Target, an N-terminal domain-containing protein from Sulfurimonas sp.: MQTQNNNTTEQRHYRKTVIELYTEAVDKVTSSRLSAQQVSASGNNFTGLNNNILANAQKELGYKSNVWFTEKQMQEQNLVQIDEDNYGVILFSTYLKDIEGTNRKEKALRFYKVFNKDALETIPL
Starting binder, a nanobody (VHH) numbered sequentially along the chain: QVQLQESGGGLVQAGGSLRLSCAASGTTSSITWEGWYRQAPGKERELVASILSGGSTDYADSVKGRFTISRDNAKNTVYLQMNSLKPEDTAVYYCAVVGPNRRNPLLKIRYWGQGTQVTVSS

Predicted complex (target, then binder):
């Protein structure tokens, strides 16, 4: 299982694995029970755990918008972060990973970050 | 990362002039937008003037014709020339730039200066 943002060897001691992050997210979502619908910048609905992660974050952080951008979408739309210390909200996805020494694949878990529309701004050009 | 230092504020009589300066240091070659904001007590910070890396400028309606933004690329310094000042222009003035985010250089963030006080007496 790959962890995201592999750092220098010294910093790896303090980082959580993707499985640890996933477990914490499940625990938090289960206790909060928030499920208000969240939407990607492309207009698609989030579902399942990811939707509920964002519903919880929206309430905790006081966001009015339910629209969320990936880092790639922020770059594509030339959006500017309001706060340098906003690290985004971690979401999860699966991908197929080769099993070493075979021609088979297995599901693996990775994470990615999204940012609420209210944490972003446009600059007039 | 970019560091900004404003200067040039102070006390001036209505009708007078001030020139604010904003010196940028650090990784300034990737700055794409520079601007001046102001914030009066109890009010929201508002954009007053901006300049793009290509030289195009824009102004708030309340300052058009009185304020001029300009840039000296050799000094990495942006100026705000404020003429015909009014008591309503009294505020803390902040320089801002848009440049790369330190944690992900493909993303952009706005950097702020510490601010300089402008006080216009009647």
């Amino acid at each position: 299982m790959q962890t995201q943002n592999n750092n220098t060897t010294e910093q790896r001691h303090y980082r959580k694995t993707v499985i640890e992050l996933y477990t914490e997210a499940v625990d938090k979502v289960t206790s909060s029970r928030l499920s208000a619908q969240q939407v990607s910048a492309s207009g698609n609905n989030f579902t399942g755990l990811n939707n509920n992660i964002l519903a919880n974050a929206q309430k905790e952080l006081g966001y009015k918008s339910n629209v969320w951008f990936t880092e790639k979408q922020m770059q594509e739309q030339n959006l500017v972060q309001i706060d340098e210390d906003n690290y985004g909200v971690i979401l999860f996805s699966t991908y197929l990973k080769d099993i070493e020494g075979t021609n088979r694949k297995e599901k693996a878990l990775r994470f990615y970050k999204v940012f609420n529309k209210d944490a972003l701004e446009t600059i007039p050009l | 990362q970019v560091q900004l230092q404003e200067s040039g504020g102070g006390l001036v009589q209505a009708g007078g002039s001030l020139r604010l300066s904003c010196a940028a240091s650090g990784t300034t070659s990737s700055i794409t937008w520079e601007g001046w904001y102001r914030q009066a007590p109890g009010k929201e910070r508002e954009l007053v003037a901006s300049i793009l890396s290509g030289g195009s400028t824009d102004y708030a309606d309340s300052v058009k014709g009185r304020f001029t933004i300009s840039r000296d690329n050799a000094k990495n310094t942006v100026y705000l020339q404020m003429n015909s000042l009014k008591p309503e222009d009294t505020a803390v003035y902040y320089c801002a730039v848009v440049g790369p985010n330190r944690r992900n250089p493909l993303l952009k963030i706005r950097y702020w200066g510490q601010g300089t006080q402008v006080t216009v007496s009647s």
The complexes of target and binder are computer models, and every binding outcome described here is computed from them, not measured.

### Variant 1: valine 98 to tryptophan, arginine 102 to asparagine

This variant carries two mutations in the binder's CDR3, valine 98 to tryptophan and arginine 102 to asparagine, and together they are predicted to be strongly deleterious. In the starting design, Val98 packs against the target's Val80 and Ile123, while Arg102 only grazes Glu84. With both mutations in place, the model no longer settles on a reliable placement of the binder, so no new contacts can be read. Tryptophan is much larger than valine and may not fit the same small hydrophobic site, but the two mutations are not tested apart and the blame cannot be assigned. The starting design remains the reference.

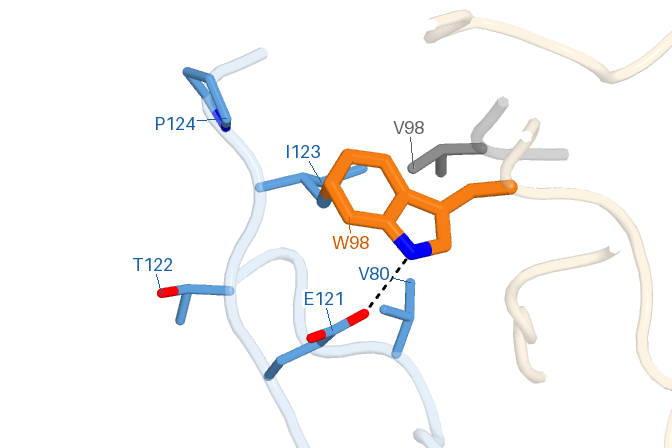
Close-up of valine 98 to tryptophan, with the old side chain in gray, the new one in orange and target residues, including Val80 and Ile123, in blue. Here and below, any dashes link polar atoms that lie close in one sampled model; the text counts only contacts that most of the models share.

### Variant 2: leucine 106 to arginine

The mutation of leucine 106 to arginine, also in CDR3, is predicted to be neutral. Leu106 packs on the target's Gln75. Arg106 instead forms a salt bridge with Glu71, and its backbone hydrogen-bonds to Gln75. A likely reading is that the new charge pairing roughly makes up for the lost leucine packing. The starting design is still the best design so far, and Leu106 stays.

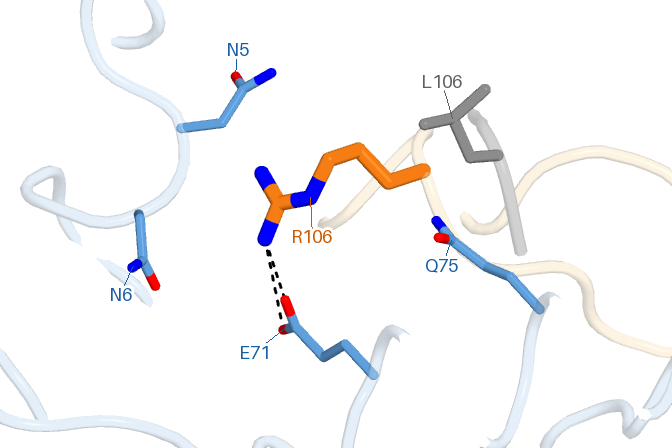
Close-up of leucine 106 to arginine, with the target's Glu71 and Gln75 among the residues drawn.

### Variant 3: aspartate 58 to asparagine, arginine 110 to lysine

Combining aspartate 58 to asparagine in CDR2 with arginine 110 to lysine in CDR3 gives a better predicted binder than the starting design. Asp58 has no steady contact with the target, whereas the side chain of Asn58 hydrogen-bonds to the backbone of Leu125. At position 110, arginine makes a salt bridge with the target's Glu121 and packs on Ile123; lysine keeps the salt bridge and packs on Glu121 instead. Elsewhere, the side chain of Trp33 gains a hydrogen bond to the backbone of Pro124, and Leu47 now packs on Pro124. The new contact at Asn58 is a plausible contributor, but the pair is tested only together, so the gain belongs to both. Asn58 and Lys110 are carried forward.

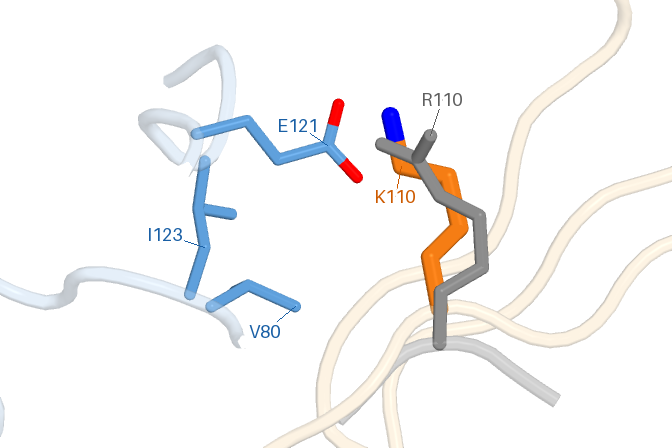
Close-up of arginine 110 to lysine, with the target's Val80, Glu121 and Ile123.

### Variant 4: leucine 52 to arginine

In CDR2, leucine 52 to arginine is predicted to be neutral. Leu52 has no steady target contact in the best design so far. Arg52 packs on the target's Leu125, and its side chain hydrogen-bonds to the backbone of Pro124. These added contacts bring no predicted gain, and the contacts themselves do not explain why. Leu52 is retained.

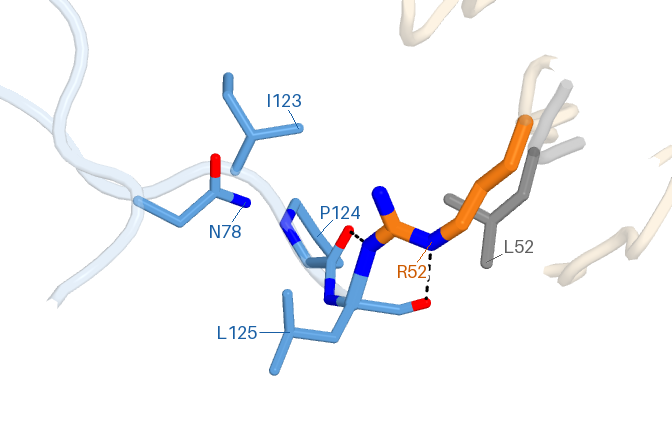
Close-up of leucine 52 to arginine, with the target's Pro124 and Leu125 among the residues drawn.

### Variant 5: lysine 108 to asparagine, isoleucine 109 to leucine

Two neighboring CDR3 mutations, lysine 108 to asparagine and isoleucine 109 to leucine, are together predicted to be neutral. Position 108 keeps its backbone-to-backbone hydrogen bond with the target's Gln81, and Asn108 also packs on Val80. Leu109 packs on Gln81, Asp83 and Glu84, just as Ile109 does. Nearby, Asn101 gains a side-chain hydrogen bond to the backbone of Glu84, and Arg103 packs on Glu84. Leucine and isoleucine are similar in size and greasiness, which fits the small effect, although a combined result could hide opposing ones. Neither mutation is kept.

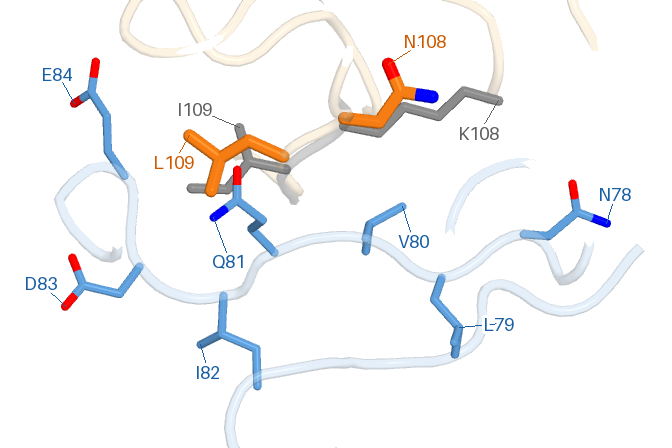
Close-up of lysine 108 to asparagine and isoleucine 109 to leucine, with the target's Val80, Gln81, Asp83 and Glu84 among the residues drawn.

### Variant 6: isoleucine 109 to proline

Here isoleucine 109 to proline is predicted to be severely deleterious. Ile109 packs on the target's Gln81, Asp83 and Glu84; with Pro109, the model gives no trustworthy arrangement of the complex. Proline restricts the backbone far more than isoleucine does, so the CDR3 loop probably cannot keep the shape it needs here. Ile109 stays in the best design so far.

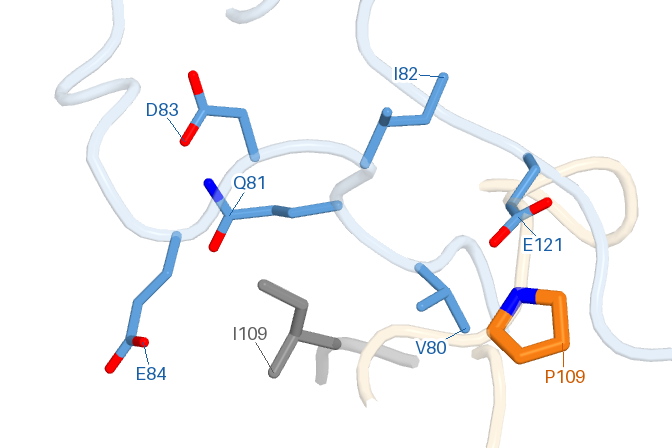
Close-up of isoleucine 109 to proline, with the variant laid onto the earlier design's pose beside the target's Gln81, Asp83 and Glu84.

### Variant 7: arginine 103 to glycine, lysine 110 to arginine

With arginine 103 to glycine and lysine 110 to arginine, both in CDR3, the result is a poorer predicted binder. Arg103 forms a salt bridge with the target's Asp85, hydrogen-bonds to Tyr87 and packs on it. Gly103 loses all of this and comes only marginally near Thr9. Arg110 keeps the salt bridge with Glu121 and packs on Ile123, as in the starting design. Glycine has no side chain with which to pair with Asp85, so the loss at 103 is a reasonable suspect, but the two mutations are not separated. Arg103 and Lys110 remain.

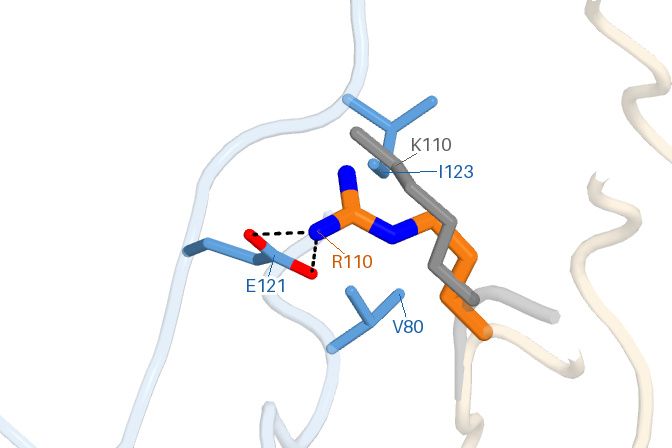
Close-up of lysine 110 to arginine, with the target's Val80, Glu121 and Ile123.

### Variant 8: arginine 103 to lysine

Arginine 103 to lysine is predicted to be neutral. Lys103 reproduces the contacts of Arg103: a salt bridge with the target's Asp85, plus a hydrogen bond to Tyr87 and packing on it. Both side chains are long and positively charged, which probably explains why they are interchangeable here. The best design so far keeps Arg103.

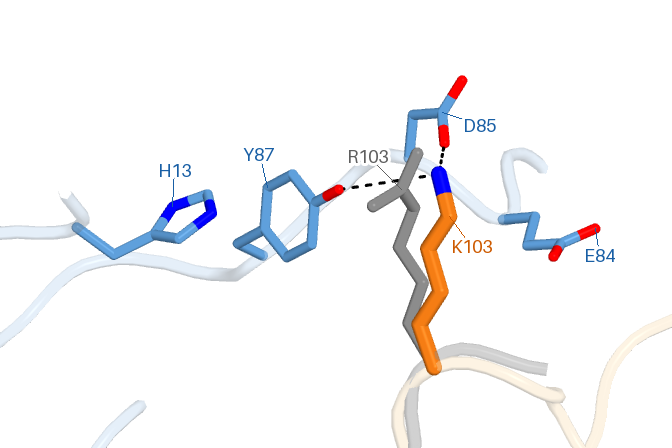
Close-up of arginine 103 to lysine, with the target's Asp85 and Tyr87 among the residues drawn.

### Variant 9: valine 98 to alanine, arginine 103 to glycine

The CDR3 pair valine 98 to alanine and arginine 103 to glycine is predicted to be highly deleterious. Val98 packs on the target's Val80 and Ile123, and Arg103 engages Asp85 and Tyr87. Once both are changed, the binder has no dependable modeled position on the target. Both mutations cut side chains back, so lost hydrophobic packing and lost charge pairing may each contribute, in shares that this variant cannot reveal. Val98 and Arg103 are kept.

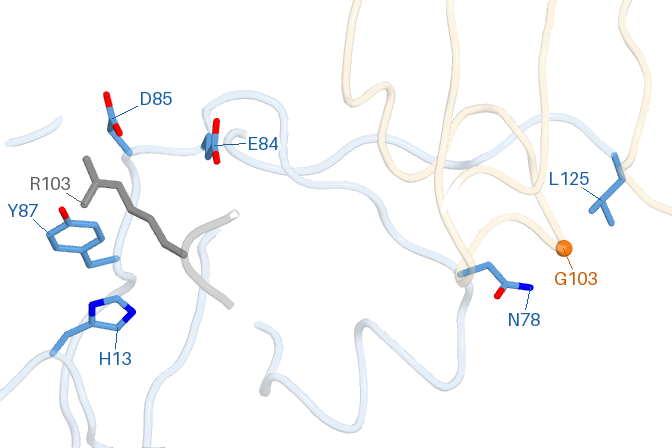
Close-up of arginine 103 to glycine, with the variant laid onto the earlier design's pose beside the target's Asp85 and Tyr87.

### Variant 10: isoleucine 109 to alanine

Isoleucine 109 to alanine is predicted to be beneficial. Ala109 packs only on the target's Glu84, giving up the contacts of Ile109 with Gln81 and Asp83. Other binder residues gain: the side chain of Asn101 hydrogen-bonds to the backbone of Glu84, Arg102 forms a salt bridge with Asp85, and Tyr111 hydrogen-bonds to Glu84. The hydrogen bond from Trp33 to the backbone of Pro124 is lost. The smaller alanine may leave room for its polar neighbors to engage this acidic stretch. Ala109 joins Asn58 and Lys110 in the best design so far.

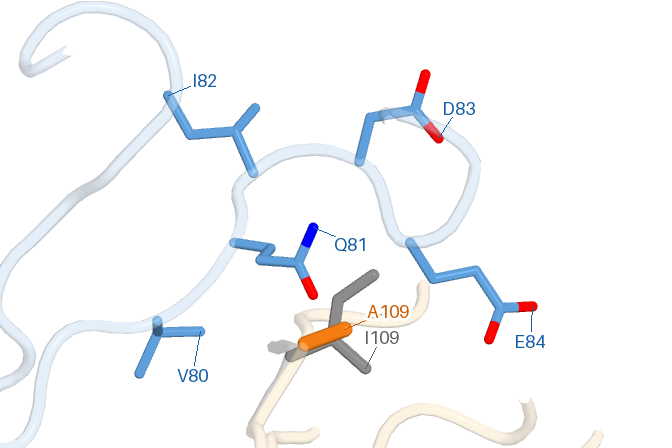
Close-up of isoleucine 109 to alanine, with the target's Gln81, Asp83 and Glu84 among the residues drawn.

### Variant 11: tyrosine 111 to isoleucine

At the end of CDR3, tyrosine 111 to isoleucine is predicted to be neutral. Tyr111 hydrogen-bonds to the target's Glu84 and packs on it, whereas Ile111, which has no polar group in its side chain, hardly reaches that residue. Leu107 gains packing on Gln75, which may offset part of the loss. Tyr111 is retained.

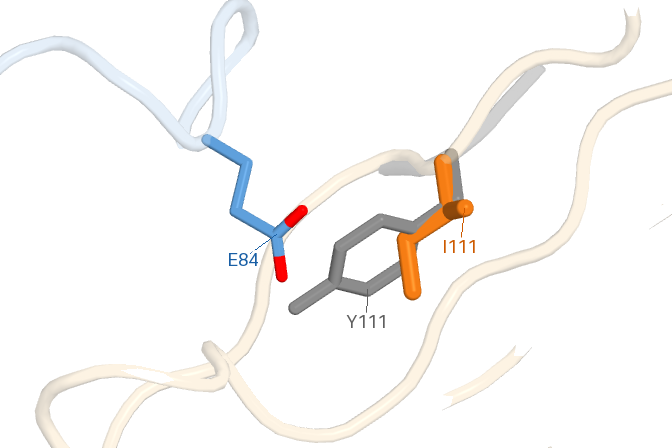
Close-up of tyrosine 111 to isoleucine, with the target's Glu84.

### Variant 12: lysine 110 to leucine

Lysine 110 to leucine yields a better predicted binder. Lys110 packs on the target's Glu121 and forms a salt bridge with it. Leu110 gives up that charge pairing but packs on Val80, Ile82 and Glu121, and position 110 keeps its backbone-to-backbone hydrogen bond with Gln81. Elsewhere, Tyr37 gains a hydrogen bond to Glu121, the backbone of Leu106 hydrogen-bonds to Gln75, and Lys108 packs on Val80, while the salt bridge from Arg102 to Asp85 disappears. A hydrophobic side chain probably suits the greasy surface of Val80 and Ile82 better than a charged one. Leu110 is carried forward with Asn58 and Ala109.

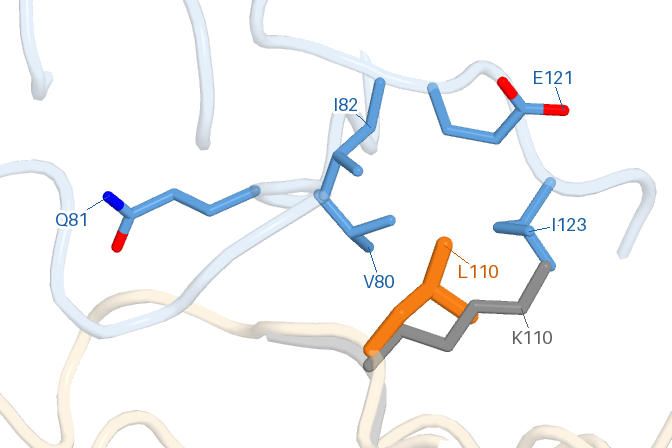
Close-up of lysine 110 to leucine, with the target's Val80, Ile82 and Glu121 among the residues drawn.

### Variant 13: leucine 52 to arginine

Leucine 52 to arginine, now made in the updated background, is predicted to be neutral. Leu52 here packs on the target's Leu125. Arg52 also packs on Leu125 and adds a side-chain hydrogen bond to the backbone of Pro124, again without a predicted benefit. The contacts do not show what cancels the addition. Leu52 stays.

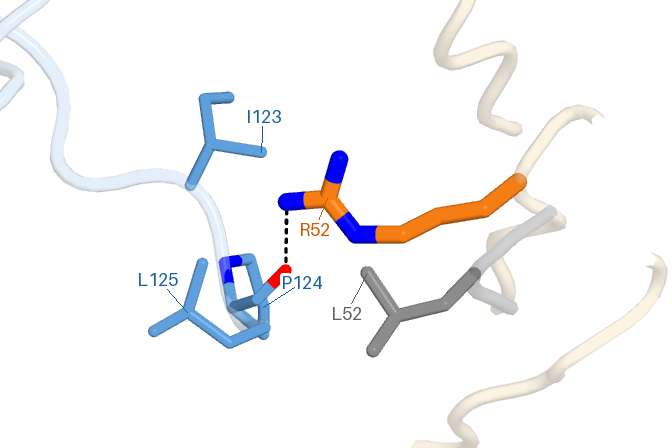
Close-up of leucine 52 to arginine in the updated design, with the target's Ile123, Pro124 and Leu125.

### Variant 14: tyrosine 111 to histidine

Tyrosine 111 to histidine is predicted to be neutral. The hydrogen bond and packing of Tyr111 on the target's Glu84 give way to a marginal approach by His111. Arg102 now packs on Glu84, and the side chain of Lys108 hydrogen-bonds to Asn78; in exchange, the backbone hydrogen bond from Leu106 to Gln75 and the packing of Leu110 on Glu121 are lost. These gains and losses may roughly balance. The best design so far keeps Tyr111.

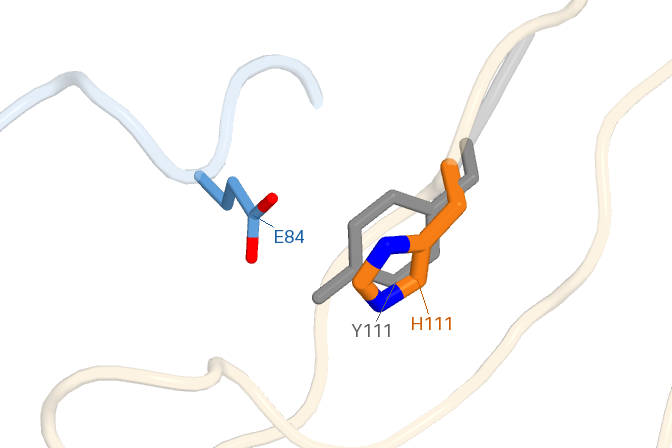
Close-up of tyrosine 111 to histidine, with the target's Glu84.

### Variant 15: valine 98 to leucine

Valine 98 to leucine is predicted to be neutral. Val98 packs on the target's Val80 and Ile123. Leu98 keeps only Val80, but Leu110 picks up packing on Ile123. Both side chains are hydrophobic and close in size, which fits the small effect. Val98 is retained.

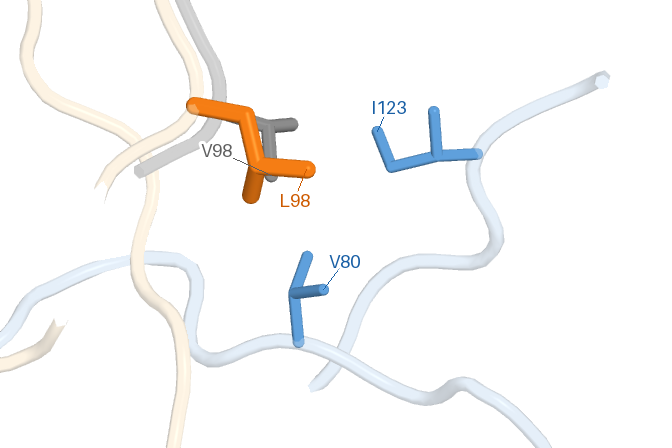
Close-up of valine 98 to leucine, with the target's Val80 and Ile123.

### Final design

The best design overall is the one from variant 12, which differs from the start by Asn58, Ala109 and Leu110 and is predicted to bind far better.

Final binder: QVQLQESGGGLVQAGGSLRLSCAASGTTSSITWEGWYRQAPGKERELVASILSGGSTNYADSVKGRFTISRDNAKNTVYLQMNSLKPEDTAVYYCAVVGPNRRNPLLKALYWGQGTQVTVSS

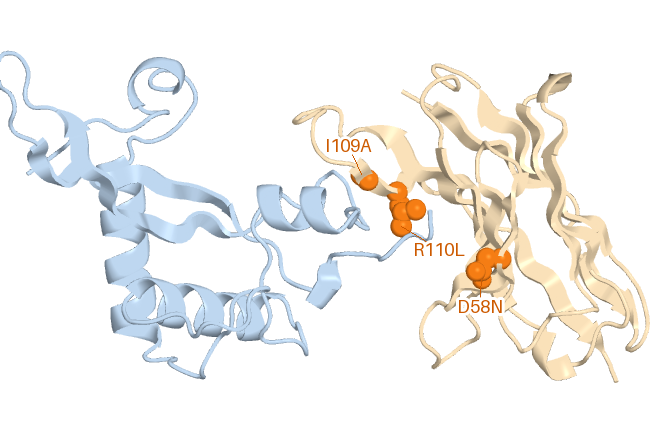
The whole final complex, with the target in pale blue, the binder in pale orange and the side chains that differ from the start shown as orange spheres.

### What this target wants from a binder

The predictions favor a CDR3 that combines hydrophobic packing with positive charge. Position 110 sits by Val80, Ile82 and Glu121 of the target, and leucine is favored there over lysine. Position 98 faces Val80 and Ile123 and accepts valine or leucine; tryptophan and alanine appear only in failing pairs, so the case against them is suggestive. Position 109 favors small alanine over isoleucine, and proline is the clearest thing to avoid.

Position 103 calls for a long, positively charged side chain to meet Asp85 and Tyr87. Arginine and lysine serve equally, while glycine occurs only in poorer pairs. Asparagine at 58 is a reasonable choice for reaching the backbone of Leu125, though its benefit is never separated from that of Lys110.

Other positions are more forgiving. Leucine or arginine works at 52 and 106, and tyrosine, isoleucine or histidine at 111. An added contact at such sites is therefore no promise of better predicted binding.